# Reshaping a minibinder against a PadR family transcriptional regulator

The surface this binder covered on its target, a PadR family transcriptional regulator, spanned two helices and a neighbouring pair of strands. It mixed aromatic and aliphatic side chains with charged groups and exposed backbone. The binder, a 76-residue miniprotein, faced it mainly with its second and third helices.

Target sequence: MAEQNLGLVAGTLDMLILKTLALEPMHGYGIALRIEQMSQGVFKVNAGSLLPALGRLERQGVLKAEWGATENNRRAKYYSLTRTGKTKLQAEAREWERQISAIARILEA

Starting binder sequence: SEEYVEYLREEISKIFSGLPEKAQRFLYDFLMDLINSEDGDNEEKVEDGRNFFAGVMSDEDFDRVLELYRELKRNQ

In silico complex, binder last:
Amino acid sequence: MAEQNLGLVAGTLDMLILKTLALEPMHGYGIALRIEQMSQGVFKVNAGSLLPALGRLERQGVLKAEWGATENNRRAKYYSLTRTGKTKLQAEAREWERQISAIARILEA
Amino acid sequence: SEEYVEYLREEISKIFSGLPEKAQRFLYDFLMDLINSEDGDNEEKVEDGRNFFAGVMSDEDFDRVLELYRELKRNQ
Repeated sequence: MAEQNLGLVAGTLDMLILKTLALEPMHGYGIALRIEQMSQGVFKVNAGSLLPALGRLERQGVLKAEWGATENNRRAKYYSLTRTGKTKLQAEAREWERQISAIARILEA
Repeated sequence: SEEYVEYLREEISKIFSGLPEKAQRFLYDFLMDLINSEDGDNEEKVEDGRNFFAGVMSDEDFDRVLELYRELKRNQ
């Protein structure tokens, strides 16, 4: 347990990806950047974790990908949530809220 | 030779210096992960990387830096 992601449980990266994409479609580099920005650097994402997660979520029908142009007129593979992905995000967000609340109650005891 | 290794390092540096600082870190991590994984020719991983970085670098620069990095490792 010497990795930077010690506090990430299974599925945490998936939820972060889904939350990022709920804001707008984004390419892979942009997703990684957004996660680090939104967490104020607490979550550092590496390619070894992010790339397999994106592929897995796409194969599961949670994400879809389309080619589009970046602000610099480069072609990039943009990911967006499918209907299944939006449902998954809602369910996972509810479960995380429950767990965070429970942990907060324990820490206050 | 040491001159060839220096040439490779300079060419890699030129490509890296054209990227935003955070993109440089992501690219370095990707290259290290790919080459150190014993199957540096994994076509799926290479294609995933190309797609990941397509938003911040050209496919040509990605393919070039990958080849330069592989060549550098072969000469060390």

Nothing here was measured in an experiment: all structures and binding effects were predicted by computation.

## 1. K22T+F52Y

With K22T+F52Y, predicted affinity fell relative to the starting design. In binder helix 2, Lys22 had lain against target Leu33 and formed a salt bridge with Glu36. In helix 3, Phe52 had nestled among target Gly28, Tyr29, Ala32, Leu50 and Leu51. The variant could not be placed reliably, so its contacts were unknown. Losing the charge or pushing a hydroxyl into a nonpolar site could each have hurt.

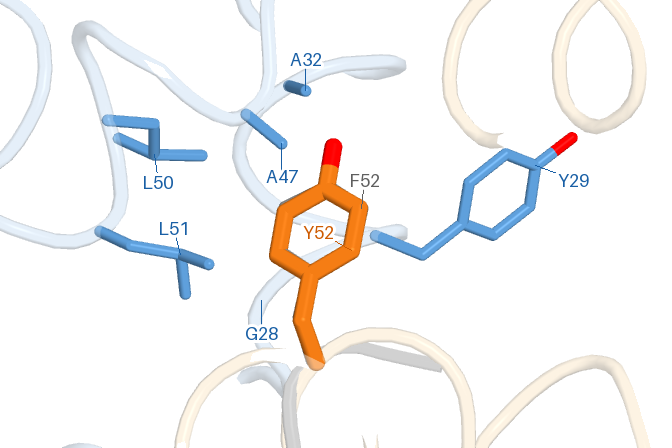
F52Y, with the old side chain in gray, the new one in orange, and target residues including Gly28, Tyr29, Ala32 and Leu51 in blue. Each close-up shows one of several predicted models, with close polar atoms joined by dashes; the text follows the consensus of the predictions, so the two can differ.

## 2. G55P

G55P strengthened the modelled interaction and entered the working design. Gly55, in the loop after binder helix 3, had only grazed target His27, Thr70 and Ala76. Proline rested against His27, Tyr29 and Thr70, and its backbone hydrogen-bonded to target Asn72. Its ring probably added contact surface and stiffened the loop, outweighing losses that included the backbone hydrogen bond between binder Phe52 and target Tyr29.

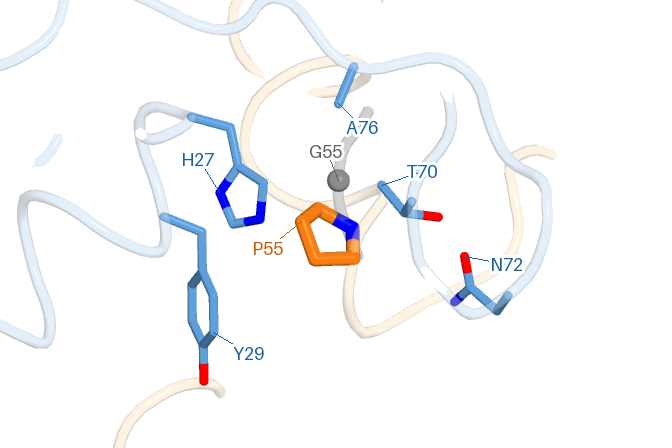
G55P beside target His27, Tyr29, Thr70, Asn72 and Ala76.

## 3. A23M

The A23M variant was expected to be a weaker binder than the working design. Alanine and methionine at this helix 2 position both touched target Tyr29, so the longer chain found no new partner. Despite gains elsewhere, binder Phe52 lost target Ala32 and binder Val56 lost Tyr29, suggesting that the bulk disturbed nearby packing.

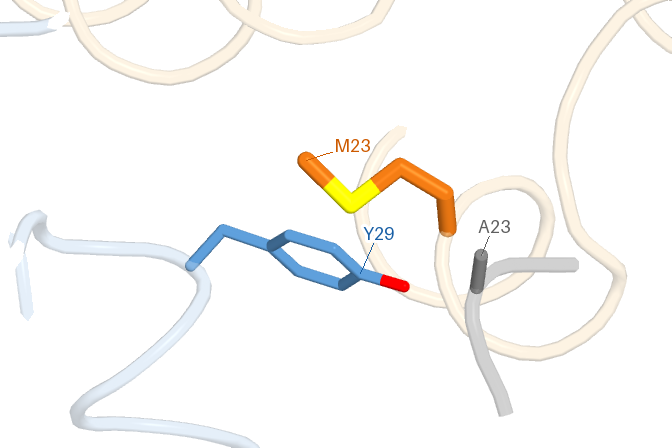
A23M next to target Tyr29.

## 4. F26Y+L34F

Predicted affinity rose with F26Y+L34F, and both helix 2 replacements were kept. Binder Tyr26 retained the phenylalanine's contacts with target Tyr29, Ala32 and Glu36, reached Leu33, and added a hydrogen bond to Glu36. Binder Asp29 also gained contact with target Asn46.

Tyrosine seemed well suited to a spot where nonpolar surface met a carboxylate. Binder position 34 had no consistent target contact before or after, but it could have acted through the fold, so neither replacement could take sole credit.

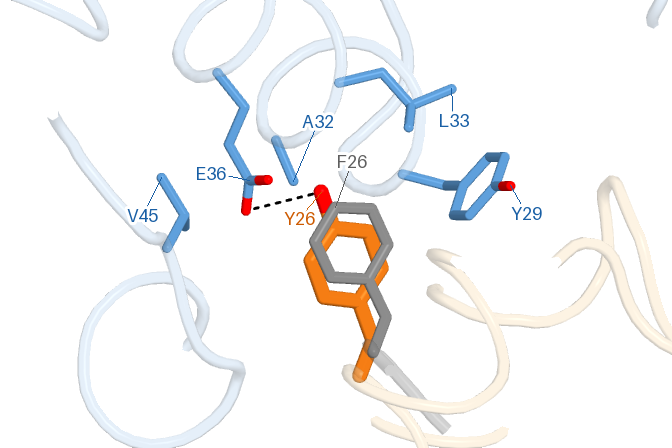
F26Y among target Tyr29, Ala32, Leu33, Glu36 and Val45.

## 5. Y26K

Y26K weakened the modelled interaction. The binder's new lysine formed a salt bridge with target Glu36, hydrogen-bonded to the Val45 backbone and still touched Tyr29, but it gave up the ring's packing against Ala32 and Leu33. Binder Lys22 also lost its own bridge to Glu36. Exchanging one ion pair for another apparently did not make up for the missing aromatic surface.

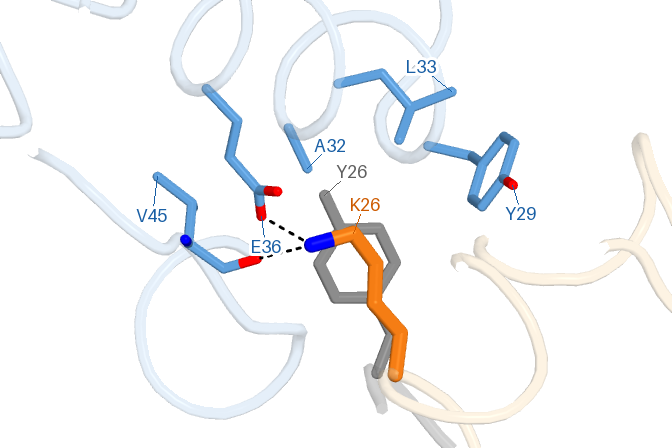
Y26K with target Tyr29, Ala32, Leu33, Glu36 and Val45.

## 6. P20V+K22M

The pair P20V+K22M lowered predicted affinity. Binder loop position 20 only brushed target Tyr29 as either residue. Met22 lay against target Tyr29, Ala32 and Leu33 but could not reproduce the lysine's salt bridge to Glu36. Meanwhile, binder Tyr26 traded its packing against Tyr29, Leu33 and Glu36 for target Val45 and Asn46. The lost charge, the rearrangement or a looser loop could have been responsible.

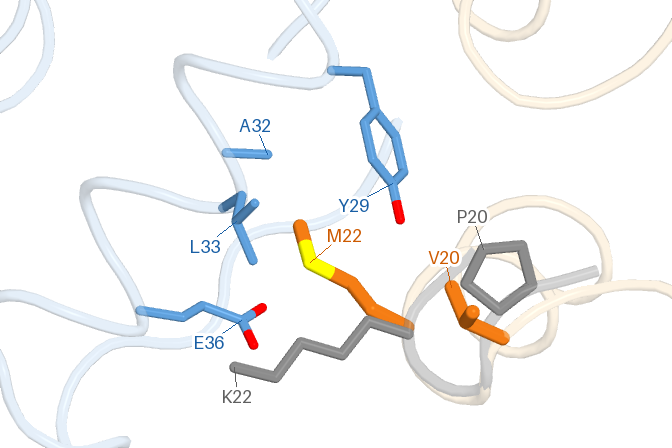
P20V+K22M near target Tyr29, Ala32, Leu33 and Glu36.

## 7. Y26N+F52M

Y26N+F52M gave a variant expected to bind more weakly. Binder Asn26 hardly reached the target and lacked the tyrosine's hydrogen bond to Glu36. Binder Met52 kept target Gly28, Tyr29 and Leu51 but lost Ala32. Both aromatic rings probably filled space that their replacements could not, although the two effects were not separated.

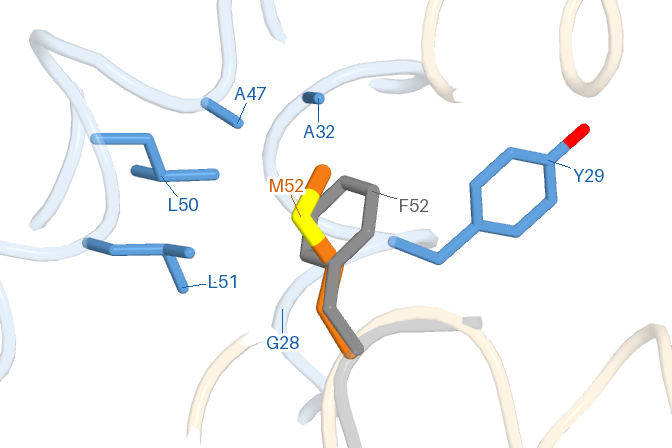
F52M amid target Gly28, Tyr29, Ala32, Ala47, Leu50 and Leu51.

## 8. V56Y

Predicted affinity fell sharply with V56Y. Val56, in the binder loop after helix 3, had leaned on target Tyr29. No dependable arrangement of the complex emerged for the variant. A large ring may have been too much for a site that accommodated valine, but there were no new contacts to confirm that.

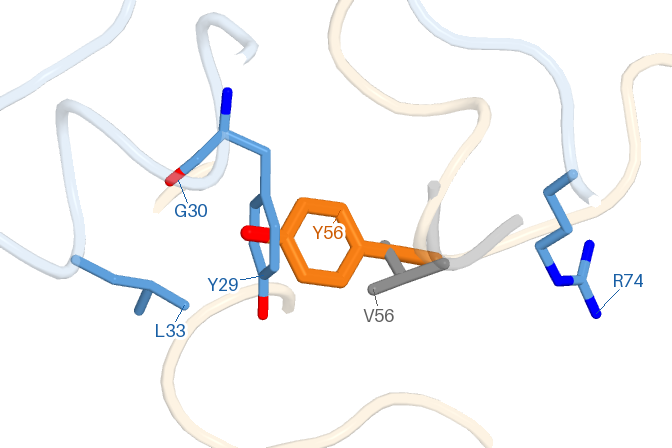
V56Y laid onto the earlier design's pose, with target Tyr29, Gly30, Leu33 and Arg74.

## 9. D33S+N51S

The modelled interaction grew stronger with D33S+N51S, and both replacements joined the working design. In binder helix 3, Ser51 stayed against target Trp67 and exchanged the asparagine's hydrogen bond to Arg75 for one to the Lys77 backbone. A short hydroxyl side chain plausibly suited a close approach to that strand.

In helix 2, position 33 went from no regular contact to skimming target Gly48. Binder Asp29 gained packing and a hydrogen bond at target Ala47, and binder Tyr26 reached Val45. Either serine could have contributed.

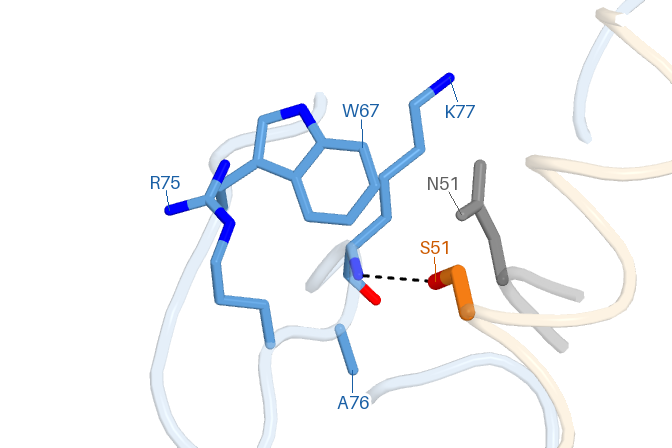
N51S beside target Trp67, Arg75, Ala76 and Lys77.

## 10. D29I+S33Q

D29I+S33Q, both in binder helix 2, reduced predicted affinity. Asp29 had touched target Asn46 and Ala47 and hydrogen-bonded to the Ala47 backbone. Isoleucine, whose side chain cannot make that bond, kept only Asn46, which binder Gln33 merely grazed. The salt bridge from binder Asp48 to target Lys77 also disappeared. These polar losses offered a likely explanation.

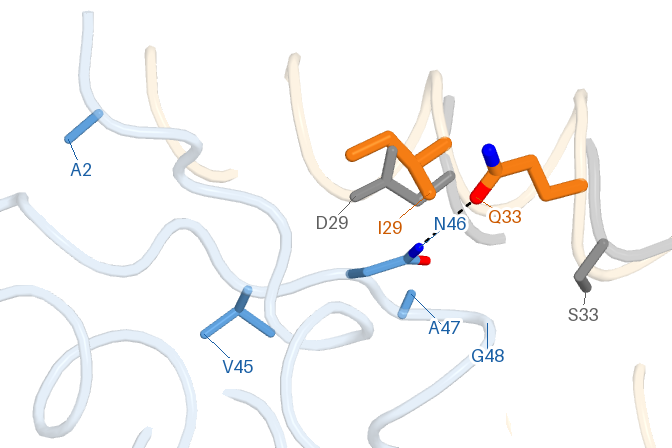
D29I+S33Q with target Ala2, Val45, Asn46, Ala47 and Gly48.

## 11. S58D

S58D left predicted affinity essentially unchanged, and the working design kept serine. Either residue at this binder loop position made only glancing contact with target Arg74. Placing an acid near the arginine was not enough to produce a salt bridge.

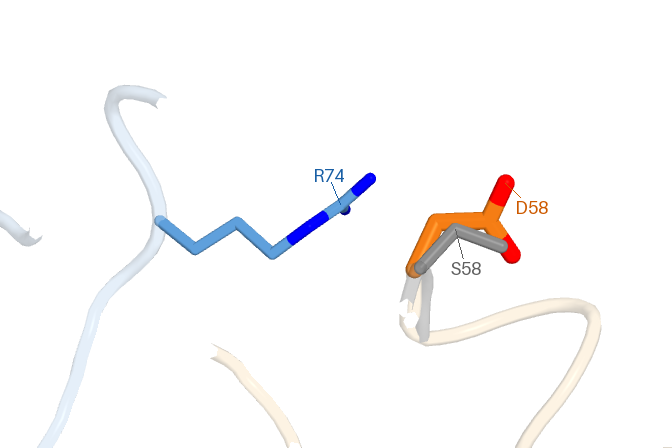
S58D near target Arg74.

## 12. E47R+S51R

With E47R+S51R in binder helix 3, the modelled interaction became much weaker. Glu47 had rested on target Trp67, whereas Arg47 found no lasting partner. Arg51 still touched Trp67, but it lost the serine's hydrogen bond and brought positive charge close to target Lys77. Repulsion probably contributed, as perhaps did the loss of the bond from binder Asp29 to the target Ala47 backbone.

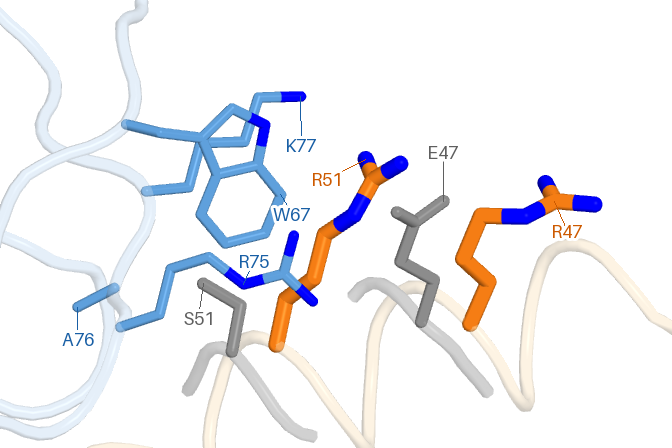
E47R+S51R alongside target Trp67, Arg75, Ala76 and Lys77.

## 13. S51R

S51R alone was expected to make a weaker binder than the working design. Arg51 kept target Trp67 and hydrogen-bonded to the backbone of Arg75 instead of Lys77. Binder Glu47 lost Trp67, and binder Asp48 lost its salt bridge to Lys77, suggesting that arginine unsettled its neighbours. The decline was smaller than with E47R+S51R, implying that E47R had added a cost in that pair.

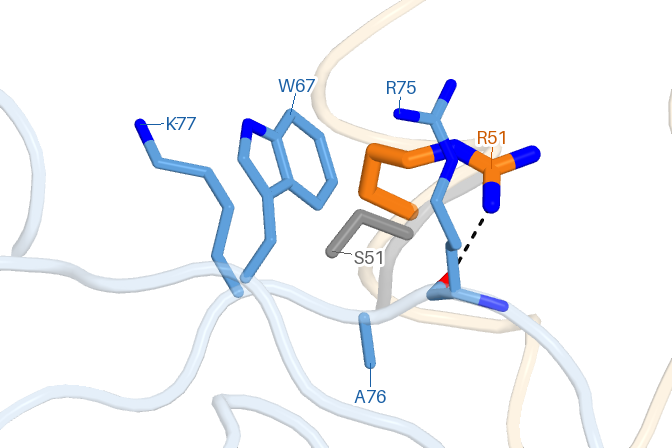
S51R with target Trp67, Arg75, Ala76 and Lys77.

## 14. R25E+V56E

Predicted affinity dropped with R25E+V56E. Arg25, in binder helix 2, had formed a salt bridge with target Glu36, lain against Lys44 and hydrogen-bonded to the Val45 backbone. Glutamate kept none of these contacts, consistent with its shorter reach and reversed charge. Binder Glu56 still touched target Tyr29, though a charge may have been unwelcome there too.

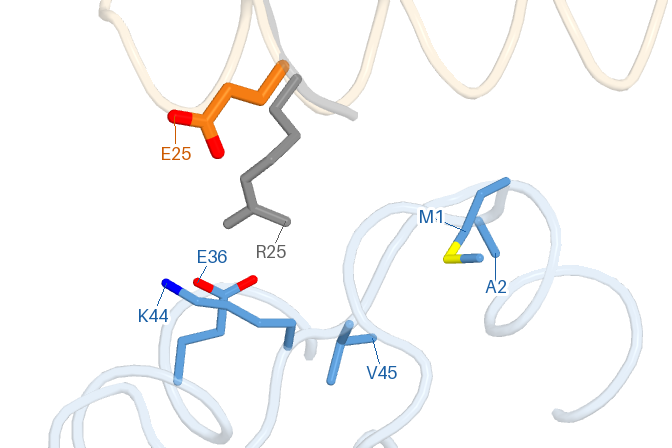
R25E with target residues including Glu36, Lys44 and Val45.

## 15. A23Q

A23Q greatly weakened the modelled interaction. Glutamine preserved the alanine's contact with target Tyr29 and even added a hydrogen bond to it. Along the same binder helix, however, Lys22, Tyr26 and Asp29 lost their packing against target Leu33, Val45 and Ala47, respectively. As with methionine, a larger residue here seemed to keep the binder from seating closely.

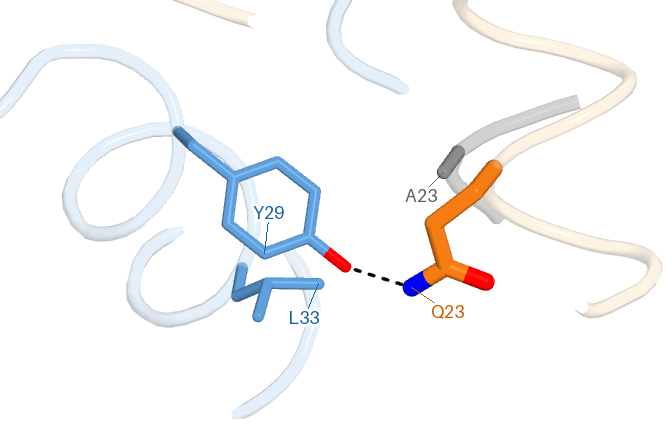
A23Q beside target Tyr29 and Leu33.

## 16. A23M+Y28F

The A23M+Y28F variant was expected to be a far weaker binder. Met23 again touched target Tyr29, while Phe28, also in helix 2, lost the tyrosine's contact with target Met1. Binder Arg25 no longer lay against target Lys44, nor Tyr26 against Glu36 and Val45. Crowding at position 23 fitted the earlier results, but A23M had been tried alone only in a different background, leaving the share of Y28F uncertain.

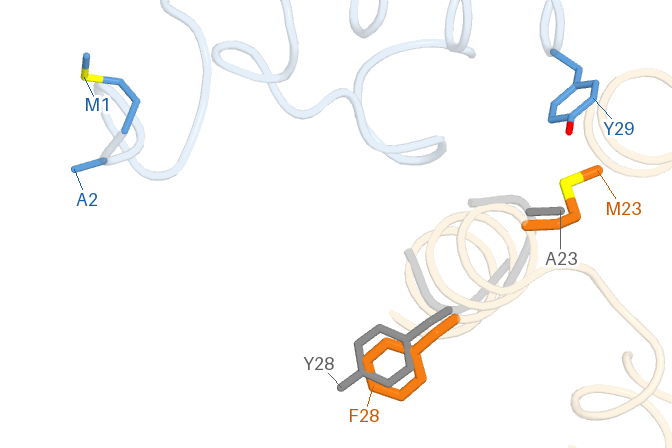
A23M+Y28F with target Met1, Ala2 and Tyr29.

## The final design and what this target wants

The best design overall was variant 9, which carried F26Y+D33S+L34F+N51S+G55P. Its predicted affinity was far above that of the start, and its interface was modelled with confidence.

Final binder sequence: SEEYVEYLREEISKIFSGLPEKAQRYLYDFLMSFINSEDGDNEEKVEDGRSFFAPVMSDEDFDRVLELYRELKRNQ

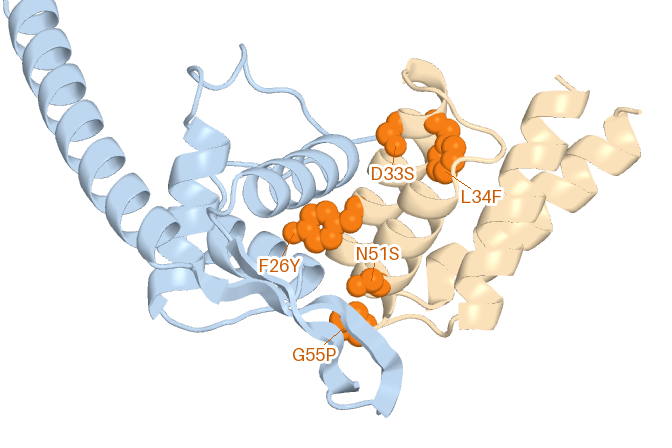
The whole final complex, with the target in pale blue, the binder in pale orange and the side chains that differ from the start as orange spheres.

The predictions favored an aromatic centre, with binder Tyr26 and Phe52 covering target Tyr29 and Ala32, and Tyr26 also bonding to Glu36. Around target Tyr29 they preferred compact binder residues: alanine at 23, proline at 55 and valine at 56.

Beyond that centre, they favored polar groups with specific partners. Binder Lys22 and Arg25 supplied positive charge for target Glu36, and binder Asp48 paired with target Lys77. The binder's short Asp29 and Ser51 side chains reached the target backbone at Ala47 and Lys77, while Glu47 and Ser51 rested on target Trp67. Several of these preferences came from paired replacements or contacts alone and were therefore less certain.

The predictions argued against bulk at binder positions 23 and 56, arginine near target Lys77, and removing the central rings or the positive charges facing Glu36. A new hydrogen bond or salt bridge did not raise predicted affinity in Y26K or A23Q, where neighbouring contacts were lost along the way.